Minibinder design against a lamiid sesquiterpene synthase

Target, a sesquiterpene synthase from lamiids (possibly a single domain): MLDRLLILEVASIESEWLRVTLHKWLDDEYCPEDTNIEISKVAANSYYKSLVEGETDIGDILLKMASELESISYQDSFHGAFSSANAAVNLIIQRIGQL

Starting binder: NLSKEEKKERRRELILKMYYENLKYETQKKEKYQAVKAKGEEGEEAIKEVKEQIKELRKEYKEKFKELLEEFKELAAQ

Predicted complex (target, then binder):
């Protein structure tokens, strides 16, 4: 019970960090777009689920995130599903390396 | 049927190929963005022009990426 509550709290903290950080990265890469808000939300939620499920394979995290990001329309965006998932994973890797 | 080790190696190869195709696409996309900026164009009209110019590039990338993703899914289903 306590170990599960700790996992959920860590997943929430890491997910929110990703949402904020990825949103800033996307806006900085070209320009602010409303789509970047949705990308960051979907990516963060996918990462949250992976952390709660105990997924440790970065490739599986990447491809699941990219799959879920396919639900977004990129017609008026510089970004895309795999590109955004790749950026998110790079940010995650950088964060882990700084710990 | 591939062994567990061979599936693991092929999986890594497919992820790397997907990464490489994405990197190629992102590089080409950035080049088109910089070319529009080099003409002194800025603001919403310049952004719109760049997005129009990358439409065909995006289509080609998505077709290549879809082929790799399908192979990855087939491998995972074994």
């Amino acid at each position: 019970m306590l170990d599960r509550l700790l996992i959920l709290e860590v997943a929430s903290i890491e997910s929110e960090w990703l949402r904020v950080t990825l949103h800033k990265w996307l806006d900085d890469e070209y320009c602010p777009e409303d789509t970047n808000i949705e990308i960051s939300k979907v990516a963060a939620n996918s990462y949250y689920k992976s952390l709660v499920e105990g997924e440790t394979d970065i490739g599986d995290i990447l491809l699941k995130m990219a799959s879920e990001l396919e639900s977004i329309s990129y017609q008026d965006s510089f970004h895309g599903a795999f590109s955004s998932a790749n950026a998110a994973v790079n940010l995650i890797i950088q964060r882990i390396g700084q710990l | 049927n591939l062994s567990k080790e061979e599936k693991k190696e092929r999986r890594r190869e497919l992820i790397l190929k997907m990464y490489y195709e994405n990197l190629k696409y992102e590089t080409q996309k950035k080049e088109k963005y910089q070319a529009v900026k080099a003409k002194g164009e800025e603001g919403e009209e310049a952004i719109k022009e760049v997005k129009e110019q990358i439409k065909e590039l995006r289509k080609e990338y998505k077709e290549k990426f879809k082929e790799l993703l399908e192979e990855f899914k087939e491998l995972a289903a074994q």

The binder lays two helices across a site with two prominent aromatic residues, the target's F78 in a loop and F82 in a helix. Near F78 are the target's Y30 and the acidic E29, E33 and D76. The polar S83 and N86 adjoin F82, and the site extends to D60 and L63. All structures and binding changes described here are computational predictions, not experimental observations.

Each mutant is made from the working design, the best one so far, and compared with it.

1. The binder carrying V50L shows essentially no change in predicted affinity. V50, in the binder's second helix, rests against the target's F78, and the larger leucine does the same. Additional packing appears from binder E26, I54 and K55 without a net benefit. Either aliphatic side chain seems to serve here, and V50 stays.

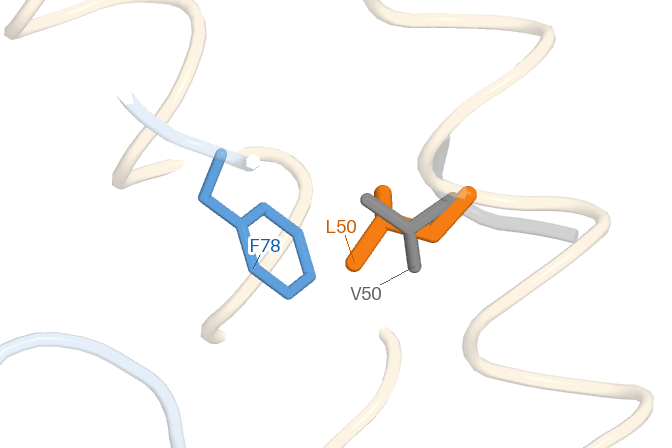
V50L beside target F78, with the old side chain in gray, the new one in orange and target residues in blue. These views use one predicted model apiece and draw its polar contacts as dashes; some don't hold up in repeat predictions, and the text doesn't count them.

2. Together, Y19F and K30L are detrimental to predicted binding. In the binder's first helix, Y19 lies against target N86, while K30 forms a salt bridge and a backbone hydrogen bond with target E29 and touches Y30. The mutant cannot be placed reliably on the target, so its contacts are unknown. Losing the lysine's charge is a plausible cost, but the two changes cannot be separated. Neither is kept.

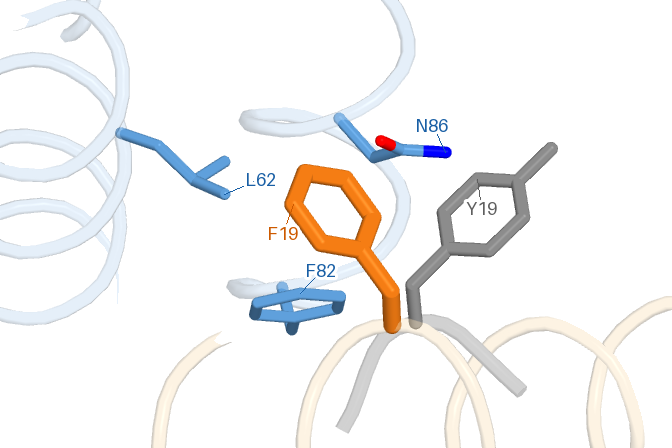
Y19F with target L62, F82 and N86.

3. For F65L, predicted affinity is similar to that of the working design. Binder F65, in the second helix, packs against target F82, and leucine preserves the contact. This suggests that a hydrophobic side chain can do the job without an aromatic ring. With nothing gained, F65 remains.

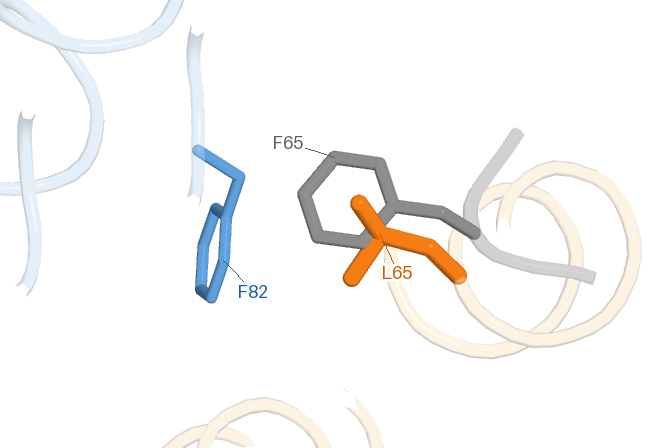
F65L next to target F82.

4. Y19K greatly improves predicted binding. Where the binder's tyrosine only leans on target N86, lysine donates a hydrogen bond to it, and binder I15 now reaches target G59. A flexible chain ending in an amine probably suits the asparagine's amide better than a bulky ring does, and a positive charge may also be welcome on this acidic target. The mutant becomes the working design.

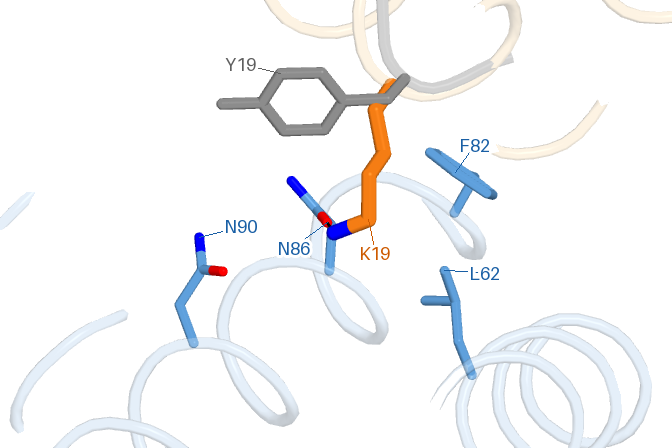
Y19K among target L62, F82, N86 and N90.

5. With F72Y and A76T, predicted binding gets better. Binder position 72, late in the second helix, keeps its ring against target L63 and uses the new hydroxyl to hydrogen-bond to D60. Position 76 has no lasting target contact as alanine or threonine. Binder K19 gains packing on target F82, while binder R11 gives up its salt bridges to D57 and D60. The hydroxyl of Y72 is the likelier source of the gain, though neither change is tested alone. Both are carried forward.

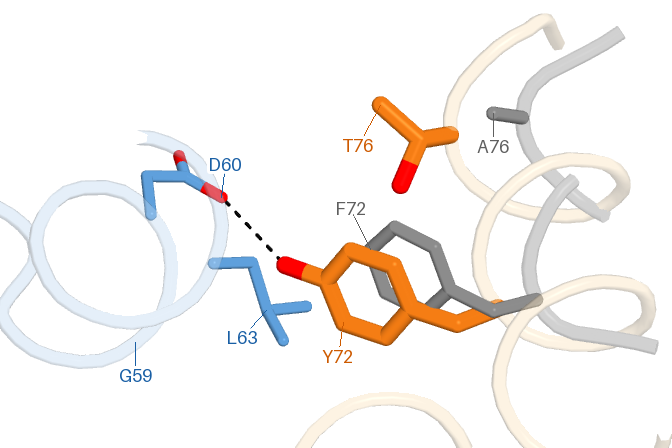
F72Y and A76T, shown with target G59, D60 and L63.

6. With N22D in place, the binder is predicted to underperform the working design. N22, in the first helix, sits against target F82 and S83. Aspartate keeps both contacts and adds a hydrogen bond to S83, so the contacts alone do not explain the loss. One possibility is the cost of partly burying a negative charge beside a phenyl ring. N22 is retained.

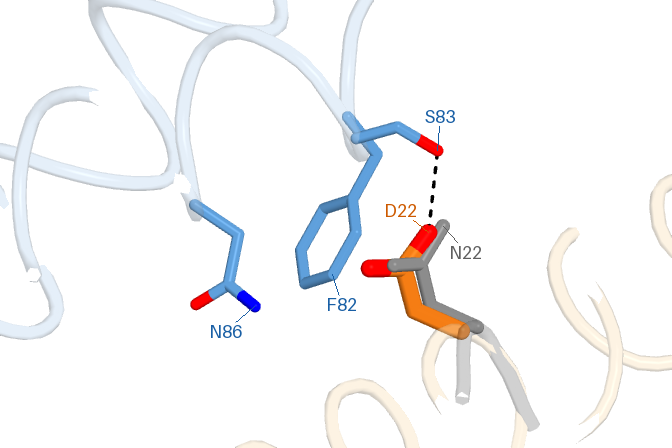
N22D with target F82, S83 and N86.

7. The binder carrying K29L and I54L shows a large loss of predicted affinity. Binder K29 packs on target Y30 and hydrogen-bonds to the backbone of F78; leucine touches both residues but cannot make that bond. Binder I54 also lies against F78, whereas L54 has no stable contact. Binder E26 loses its hydrogen bond to target S83, and the return of R11's salt bridges does not compensate. A weaker hold on the F78 loop is a likely cause, with each change's share unknown. Both are discarded.

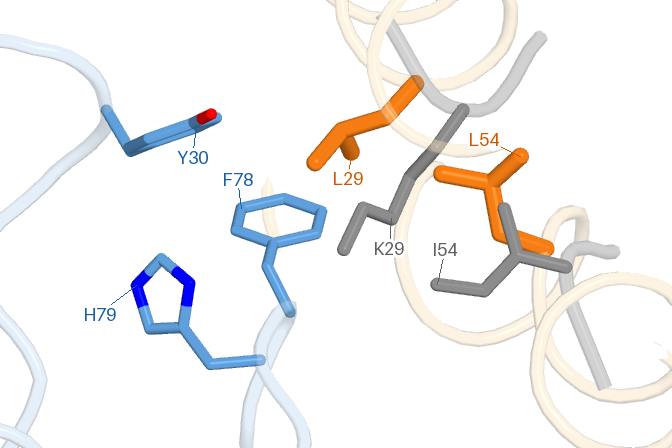
K29L and I54L around target Y30, F78 and H79.

8. L69M is detrimental to modelled binding. L69, in the binder's second helix, has no persistent contact with the target, and the longer methionine reaches target L63. The R11 salt bridges reappear, but binder Y33 loses its hydrogen bond to the backbone of target Y30. The new contact may come at the price of a poorer fit elsewhere, so L69 stays.

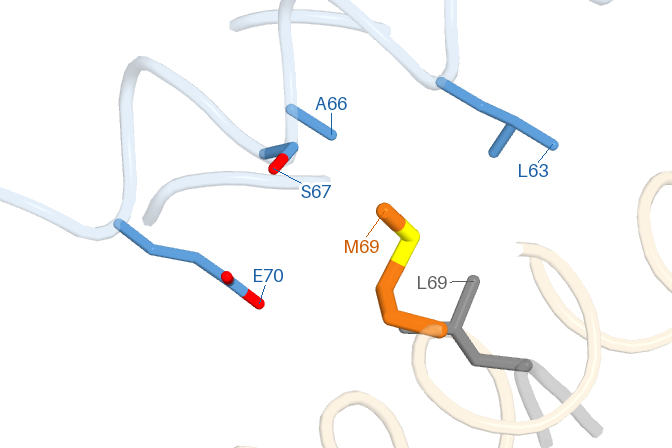
L69M near target L63, A66, S67 and E70.

9. For N22D combined with L69M, predicted affinity is lower. Binder D22 touches target F82 and S83 as asparagine does, this time without a hydrogen bond. M69 reaches target L63 and S67, which leucine does not, and binder R58 gains packing against Y74. These added contacts do not account for the decline, but it agrees with the result for each change alone. The pair is dropped.

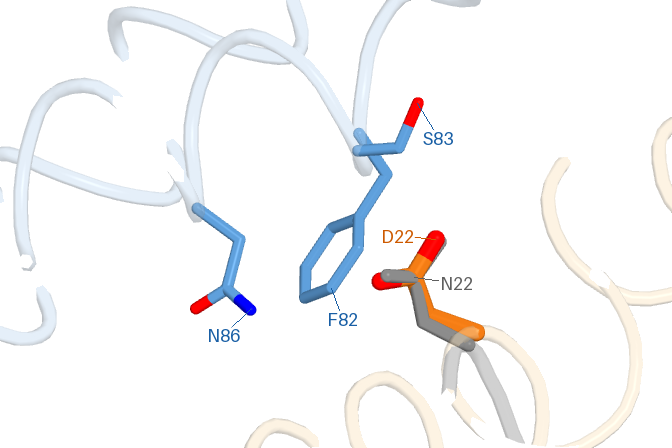
N22D beside target F82, S83 and N86.

10. K62V weakens predicted binding. K62, in the binder's second helix, forms a salt bridge with target E70. Valine is short and uncharged, and makes no lasting contact with the target. Loss of the charge pair is the simplest explanation, and the working design keeps K62.

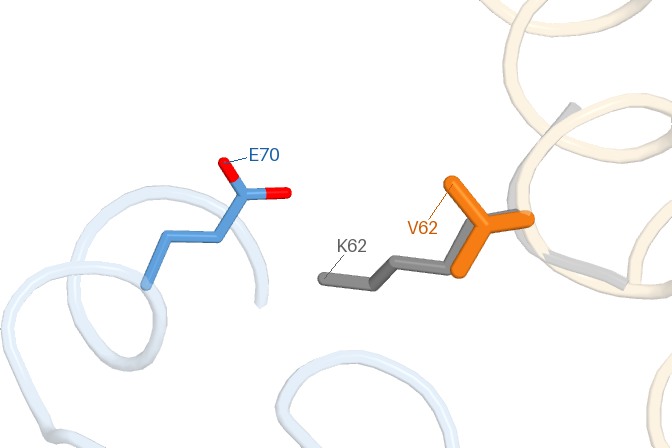
K62V opposite target E70.

11. With R11Y, predicted binding gets worse. In the working design, R11 of the first helix has no stable target contact. Tyrosine packs against target G59 and L63 and hydrogen-bonds to D60 and to the backbone of G59 and D60. However, binder Y72 loses its own bond to D60. The two tyrosines may compete for one partner, and removing a positive charge near the target's aspartates may also cost something. R11 stays.

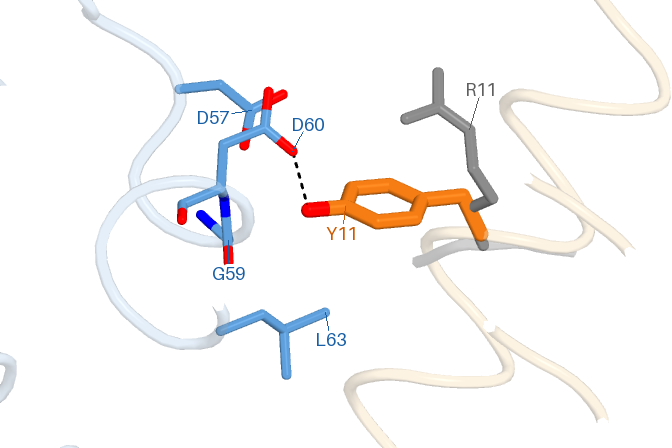
R11Y with target D57, G59, D60 and L63.

12. With S3T and N22D in place, the binder is expected to fall short of the working design. Position 3, in the binder's N-terminal loop, has no regular contact with the target as serine or threonine. D22 again keeps asparagine's packing on target F82 and S83. The contacts offer no clear reason for the loss, but aspartate is the likelier cause, since it is unfavorable alone. Neither change is adopted.

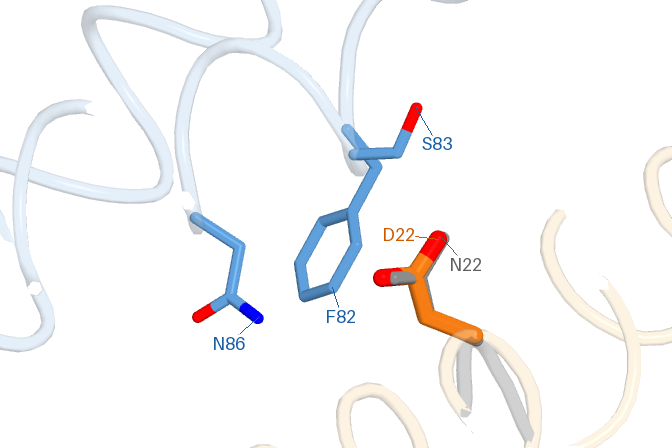
N22D against target F82 and S83, with N86 also drawn.

13. The binder carrying F65I shows a loss of predicted affinity. Isoleucine still touches target F82, as phenylalanine does, but binder K51 loses its salt bridge to target E33 and its packing on F78. Leucine is tolerated here in the starting design, so the missing ring is probably not the whole reason. Isoleucine branches close to the backbone and may alter how the second helix sits. F65 is kept.

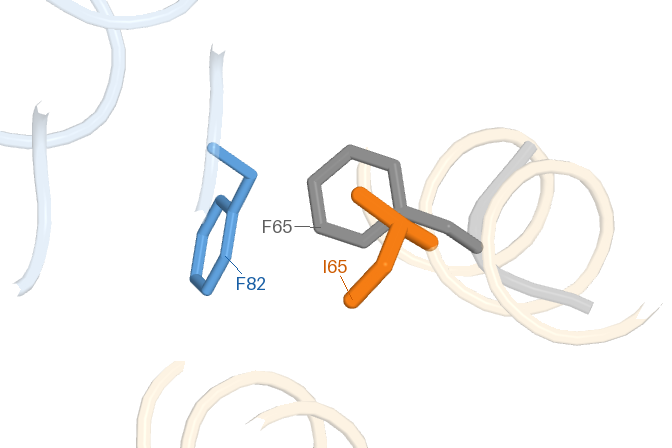
F65I beside target F82.

14. V50Y is detrimental to computed binding. Like valine, the tyrosine contacts target F78, and binder K51 gains a backbone hydrogen bond to Q75 and a salt bridge to D76. The first helix suffers, however: K19 loses its packing on target F82, K29 its packing on Y30, and Y33 its hydrogen bond to the Y30 backbone. A position that accepts leucine may be too tight for tyrosine without shifting the binder. V50 remains.

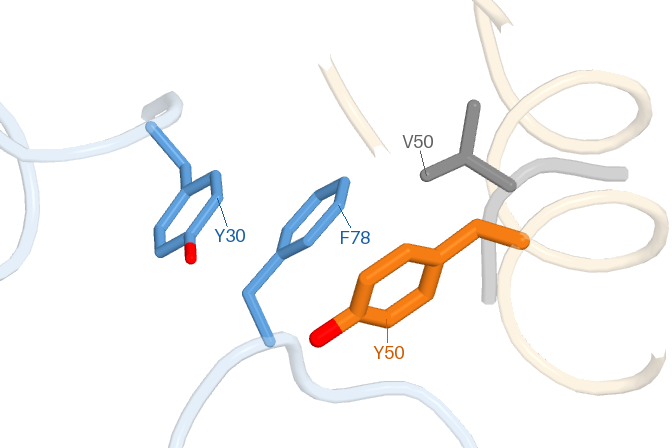
V50Y with target Y30 and F78.

15. For K51T, predicted affinity is lower than the working design's. K51, in the binder's second helix, forms a salt bridge with target E33, hydrogen-bonds to the backbone of D76 and lies along D76, S77 and F78. Threonine only grazes Q75 and F78. It apparently lacks both the reach and the charge that this acidic loop region favors, so K51 is retained.

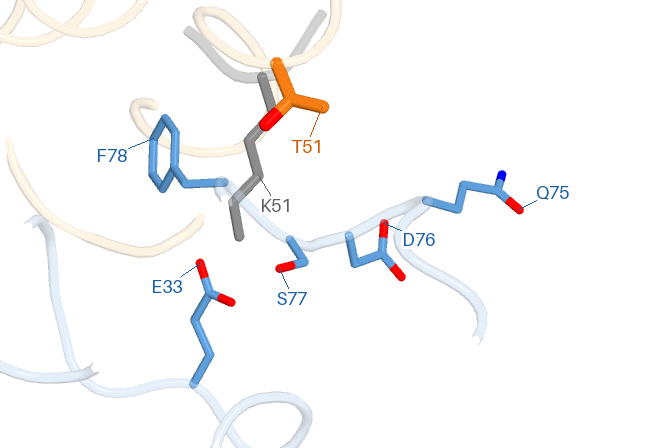
K51T among target E33, Q75, D76, S77 and F78.

16. K62F weakens modelled binding. The binder's salt bridge to target E70 disappears, phenylalanine finds no stable contact in its place, and binder K19 loses its packing on target F82. Since both a small and a large hydrophobic residue do worse here, the lysine's charge is probably what matters. The change is not kept.

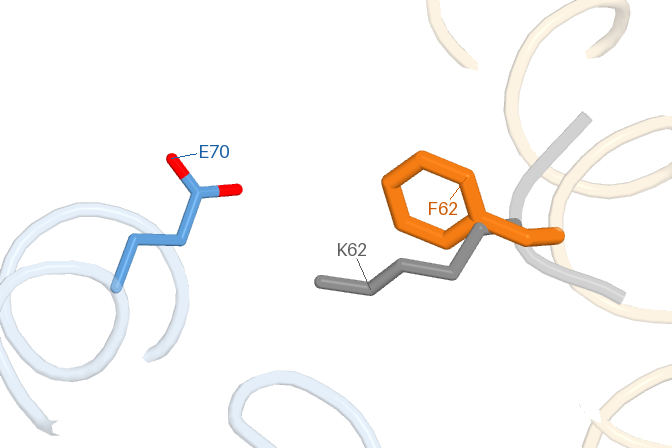
K62F opposite target E70.

The best design overall is mutant 5, which carries Y19K, F72Y and A76T. It has a confidently modelled interface and is predicted to bind far better than the starting binder.

Final binder: NLSKEEKKERRRELILKMKYENLKYETQKKEKYQAVKAKGEEGEEAIKEVKEQIKELRKEYKEKFKELLEEYKELTAQ

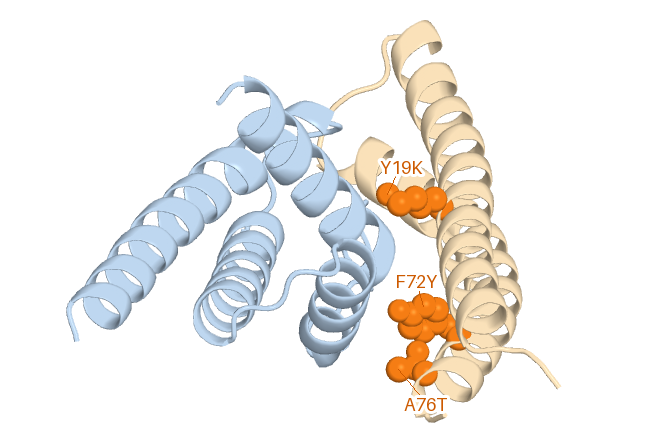
The final complex, with the target in pale blue, the binder in pale orange and the side chains that differ from the start as orange spheres.

The predictions favor a binder that covers the target's two exposed phenylalanines and surrounds them with well-placed polar contacts. Binder Y33, I47, V50 and I54 enclose target F78, while M18 and F65 cover F82. Position 50 suits valine or leucine better than tyrosine, and position 65 suits phenylalanine or leucine better than isoleucine. Beside target F82 and S83, position 22 does better with neutral asparagine than with aspartate.

Long, positively charged side chains are favored around this core. Lysine at binder position 19, bonded to target N86, gives the largest predicted gain. K51 and K62 pair with target E33 and E70, and the uncharged replacements tried all fare worse. K29, bonded to the target's F78 backbone, and K30, paired with E29, also look worth keeping, though each is changed only alongside another residue. At the far end, the best design uses Y72 to pack on target L63 and hydrogen-bond to D60.

The predictions argue against trading these lysines for uncharged residues, and against adding contacts at the expense of existing ones, as tyrosine at 11 or 50 and methionine at 69 appear to do.